Target, a carbonic anhydrase from Catellatospora: MLADGQHPFVITVACADSRATPEIVFDQGLGDVFDNRVAGNIVDDVVLAGIEYALAHMAPPLLMMLGHERCGAVTAAIDAVRTAAMPAGHMVSIVARLRPVAEAALHRPGDPVANAVRANIRAQLDHVLRRSSLVAELANSGQVQLVGALYDLDTGRVTVL

Starting binder: NRAVRMLSMLIVFFESFLERNPSEEIREGLRRLKRRRERVINGDDGGDDFTDDDFREFLRLLLREAAKANDDIIIVPRPQ

The site is a largely hydrophobic patch made of target strands and loops, with helices alongside. The binder's first helix lies against target Phe9, Phe26, Leu62, Met64 and Val160, its third helix against Pro61, Leu62 and Gln145, and its C-terminal tail against Arg122 and Leu125. All structures and binding effects here come from computation, not experiment. Each round mutates the working design, meaning the best binder so far.

What do M9V, R56F and D72I do together? They bring a large predicted loss, with no reliable binding pose. Binder Met9 had packed against target Phe9, Phe26 and Gln28, and binder Arg56 had hydrogen-bonded to the backbone of target Gln143, which a phenylalanine side chain cannot do. Binder Asp72 made little contact. The three effects cannot be separated.

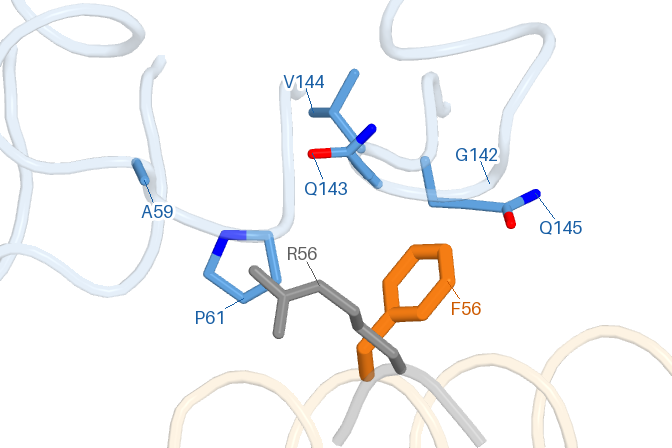
R56F near target Pro61 and Gln143, with the old side chain gray, the new one orange and target residues blue. The close-ups each come from a single predicted structure, whose polar contacts are dashed; the discussion ignores those that don't recur across predictions.

How does I73E, in the tail, fare? Computed binding goes up, and this becomes the working design. Binder Ile73 only grazed target Leu161, whereas Glu73 forms a salt bridge with target Arg118. The charge pairing may help settle the tail, where binder Ile75 now also reaches target Ile121.

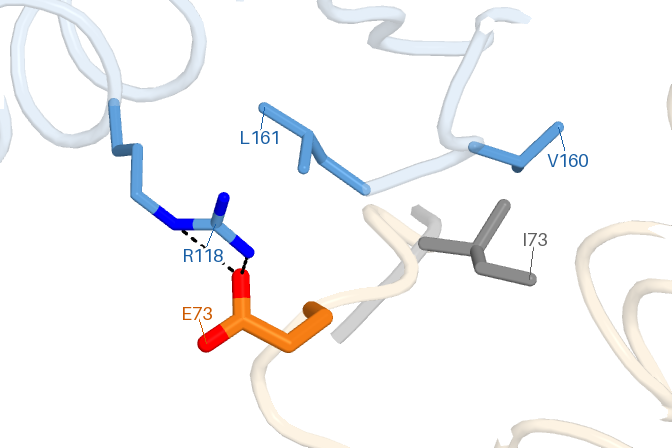
I73E near target Arg118 and Leu161, with the old binder overlaid on the new pose.

What happens with R56Y alone? The predicted effect is strongly negative, and no dependable pose emerges. Binder Arg56 lay along target Pro61 and Gln143 and bonded to the latter's backbone. A rigid ring probably cannot copy that flexible reach, which also fits the round containing Phe56.

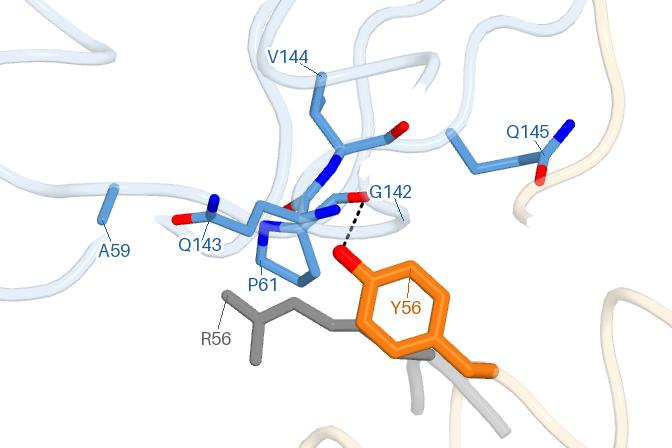
R56Y beside target Pro61 and Gln143.

And D52L, in the same helix? Predicted binding is essentially unchanged, so Asp52 stays. Leucine keeps the contact with target Pro61 and adds target Phe9, but binder Arg56 loses its hold on target Gln143. The changes may offset each other.

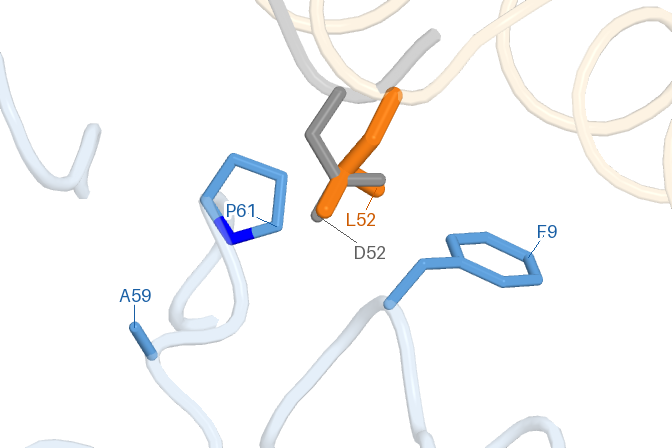
D52L beside target Phe9 and Pro61.

Where do F13Y and P79M lead? The pair scores far below the working design and has no convincing pose. Binder Phe13 sat among target Phe26, Leu62, Met64, Val147 and Val160, nonpolar surroundings that may not accept a hydroxyl. Binder Pro79, which touched target Asn140, could share the blame.

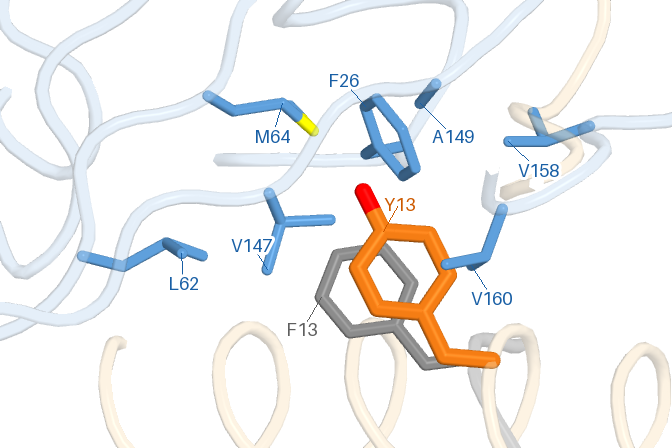
F13Y near target Phe26, Leu62 and Met64, with the variant overlaid on the earlier pose.

What does F55W do in the third helix? Computed binding drops sharply, leaving no trustworthy pose. Binder Phe55 packed against target Phe9, Pro61 and Leu62, and tryptophan's double ring is probably too bulky for that space.

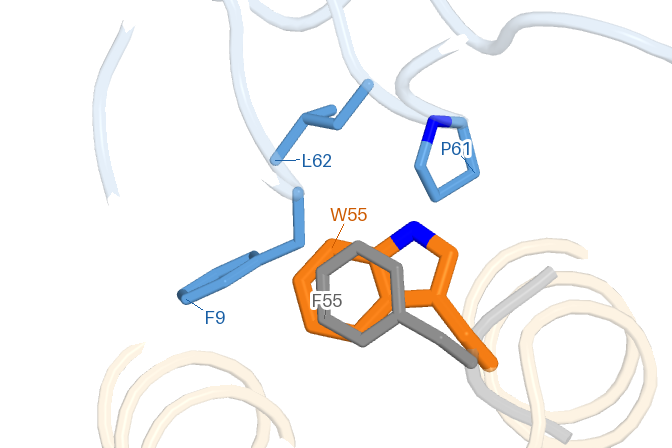
F55W among target Phe9, Pro61 and Leu62.

How does R20Y, in the first helix, compare? It scores about level with the working design and is not kept. Tyrosine rests on target Thr159, which binder Arg20 only brushed. Meanwhile, the salt bridge from binder Glu73 to target Arg118 disappears, so there may be a trade.

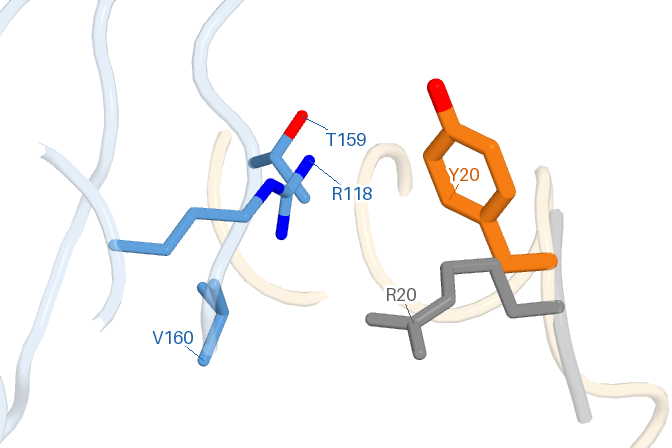
R20Y near target Arg118, Thr159 and Val160.

What about F55M? It gives a predicted gain and is carried forward. Methionine touches the same target residues as phenylalanine: Phe9, Pro61 and Leu62. A slimmer, flexible chain plausibly fits them more comfortably, in keeping with the tryptophan result. Binder Arg2 also gains contact with target His7.

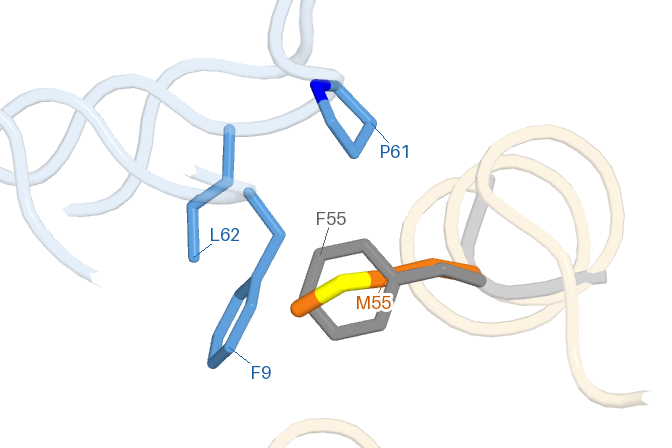
F55M among target Phe9, Pro61 and Leu62.

What follows from N21H with D72P? Predicted binding is improved, and both join the working design. Binder position 21 has no lasting target contact before or after. The backbones of binder Pro72 and Ile74 now hydrogen-bond to target Arg122, and binder Pro79 reaches target Ala136 and Ala139. Proline may stiffen the tail usefully, though its effect is not isolated.

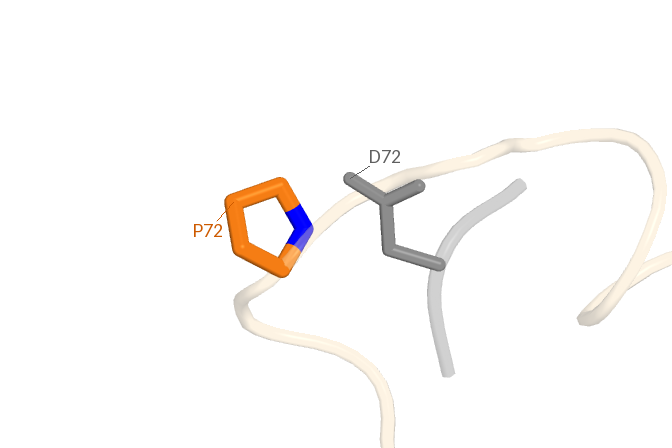
D72P, with the old binder overlaid on the new pose and no target residue near enough to draw.

How do M9Q, F13L and D52E fare as a set? The result is a large predicted loss, without a credible pose. Glutamine brings polarity where binder Met9 met target Phe9 and Phe26, leucine shrinks binder Phe13 in its hydrophobic cluster, and glutamate lengthens the side chain beside target Pro61. Any of these could be responsible.

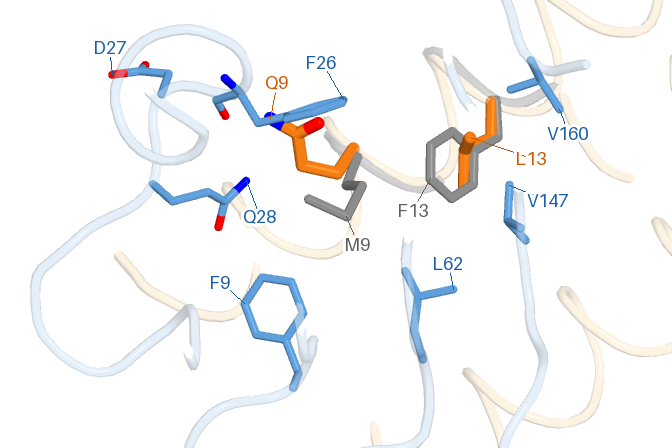
M9Q and F13L near target Phe9, Phe26 and Leu62, with the variant overlaid on the earlier pose.

What comes of M9L, I75M and P77L? The predicted effect is positive, and all three are kept. Binder Leu9 still packs against target Phe9 and Phe26. Binder Met75 keeps contact with target Ile121 and Arg122 and adds backbone-to-backbone hydrogen bonds with target Gly148 and Leu161.

Binder Pro77 simply rested on target Leu146. Leu77 pairs with that residue's backbone and packs against target Arg122, Leu125 and Leu129. Replacing proline frees a backbone NH, which may let the tail bind like an extra strand, but the credit belongs to the set.

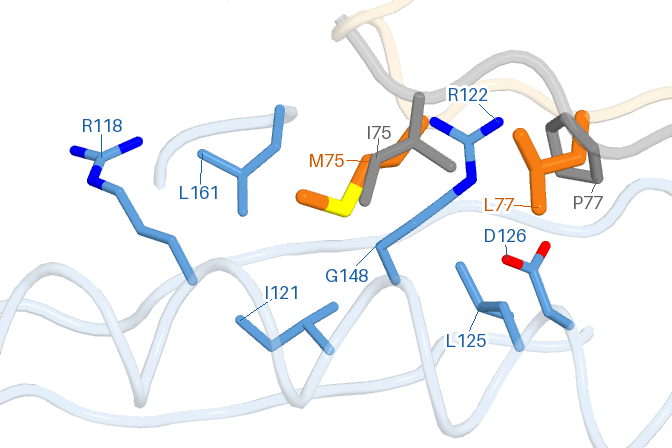
I75M and P77L near target Ile121, Arg122, Leu125 and Gly148.

What is the effect of L63A, M75Q and L77I? Computed binding hardly moves, and the working design stands. Binder Ala63 nearly gives up leucine's contact with target Gln145, while binder Gln75 adds hydrogen bonds to the backbones of target Arg118 and Arg122. Binder Gln75 and Ile77 both preserve the backbone pairing, which may matter more than the exact side chains.

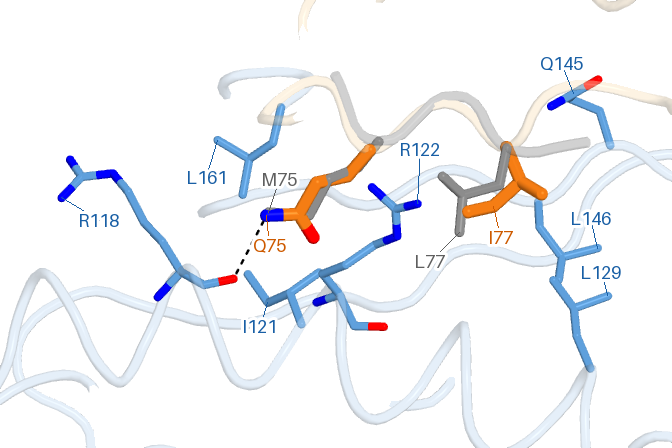
M75Q and L77I near target Arg118, Arg122 and Leu146.

And L77I paired with M55F? This variant scores below the working design. Binder Ile77 keeps its backbone bonds but loses target Arg122 and Leu129, while Phe55 has the same partners as Met55. Since methionine beat phenylalanine earlier and Ile77 appeared in a neutral set, the reversal at 55 is the likelier cause.

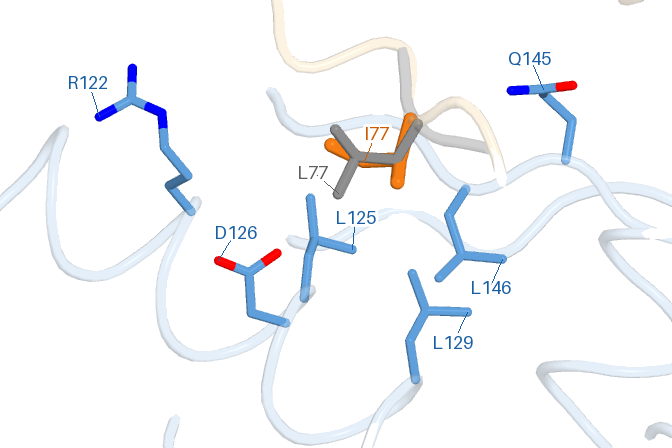
L77I near target Arg122, Leu125, Leu129 and Leu146.

What do E73Y, I74F and R78M do to the tail? Predicted binding is greatly reduced. All three binder positions had only slight contact. Now Tyr73 bonds through its backbone to target Arg122, Phe74 packs against target Val160 and Leu161, and Met78 meets target Ala139. Yet binder Met75 loses its pairing with target Gly148, so the new contacts may pull the tail out of place.

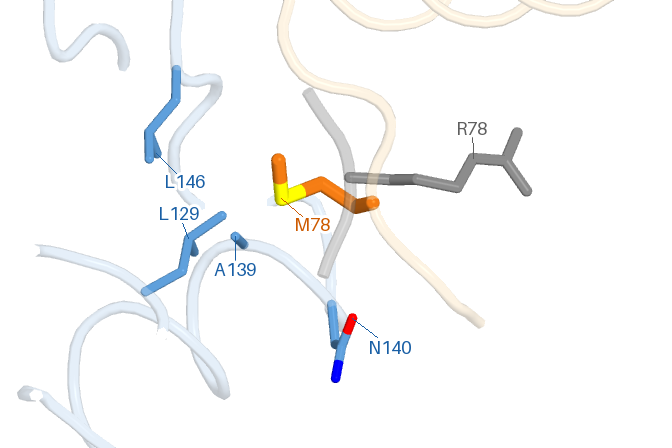
R78M near target Leu129, Ala139 and Asn140.

How does L59M turn out? Computed binding goes down. Methionine retains target Leu62 and Gln145 but misses Pro61, and the backbone bond from binder Arg60's partner site, target Gly142, is lost along with the tail's bonds to target Arg122 and Gly148. Branched leucine seems to seat the third helix better.

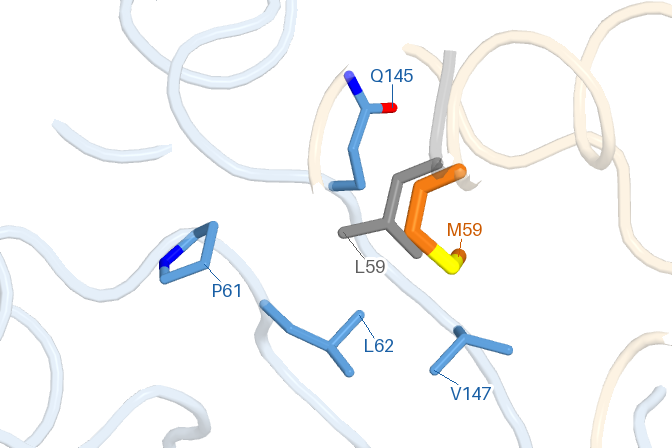
L59M near target Pro61, Leu62 and Gln145.

What does M55W do in the working design? It brings a large predicted loss. Tryptophan still touches target Phe9, Pro61 and Leu62, but binder Asp52, Arg56 and Arg60 lose contacts with target Pro61, Gln143 and Gly142, respectively. The big ring probably nudges the helix away.

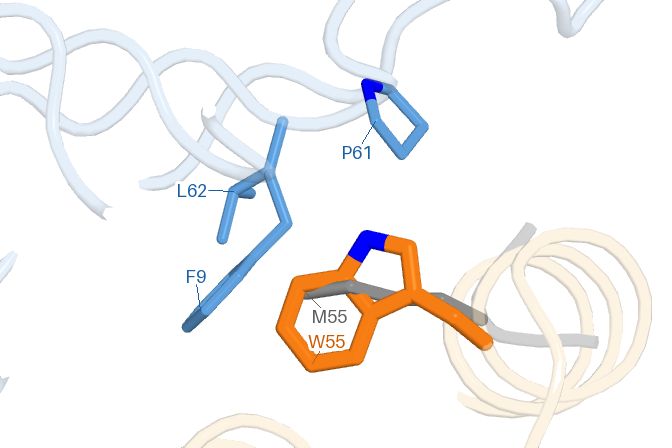
M55W among target Phe9, Pro61 and Leu62.

What about P79Q, near the tail's tip? The predicted effect is negative. Glutamine keeps target Ala139 and Asn140 but loses Ala136, and binder Val76 slips off target Gln145. Compact, rigid proline may hold this end in place better.

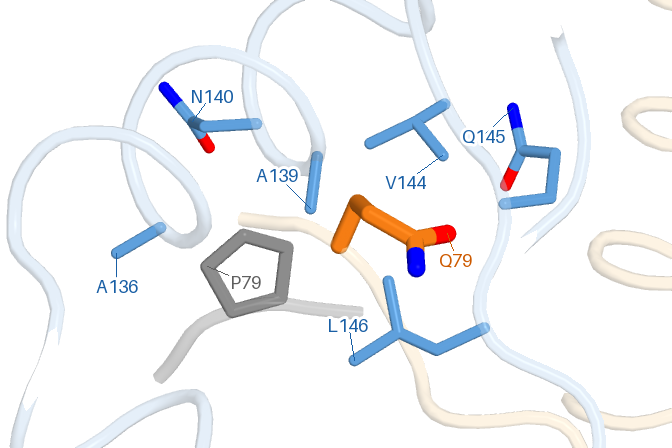
P79Q near target Ala136, Ala139 and Asn140.

How do R2H and E73M fare together? They score far below the working design. Binder His2 keeps target Phe9 and bonds to target Asp32, but gives up arginine's hydrogen bonds to target His7. Binder position 73 makes little contact either way, although methionine removes a negative charge near target Arg118 and Arg122. Neither mutation is tested alone.

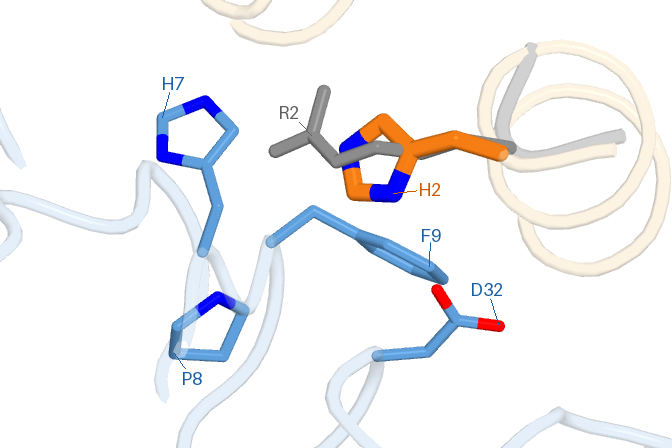
R2H near target His7, Phe9 and Asp32.

The best design overall carries M9L, N21H, F55M, D72P, I73E, I75M and P77L. Its predicted binding is far above that of the start, and its interface is modelled with confidence.

Final binder: NRAVRMLSLLIVFFESFLERHPSEEIREGLRRLKRRRERVINGDDGGDDFTDDDMREFLRLLLREAAKANDPEIMVLRPQ

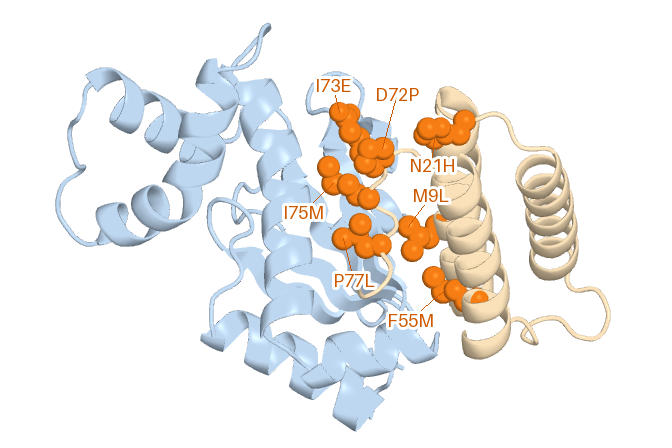
The final complex, with the target pale blue, the binder pale orange and side chains that differ from the start as orange spheres.

The predictions favor a hydrophobic center: binder Leu9 against target Phe9 and Phe26, binder Phe13 against target Leu62, Met64 and Val160, and binder Met55 and Leu59 against target Pro61 and Leu62. Position 55 does best with flexible methionine, less well with phenylalanine and poorly with tryptophan. At the rim, they favor keeping long, hydrogen-bonding arginines at binder positions 2 and 56, facing target His7 and Gln143.

In the tail, they favor backbone pairing from binder positions 75 and 77 to target Gly148, Leu161 and Leu146, with an aliphatic side chain at 77, glutamate at 73 and prolines at 72 and 79. They disfavor aromatic rings at 56 and added contacts that come at the cost of that pairing. Polar replacements at 9 and 13 also look risky, though they were tried only alongside other mutations.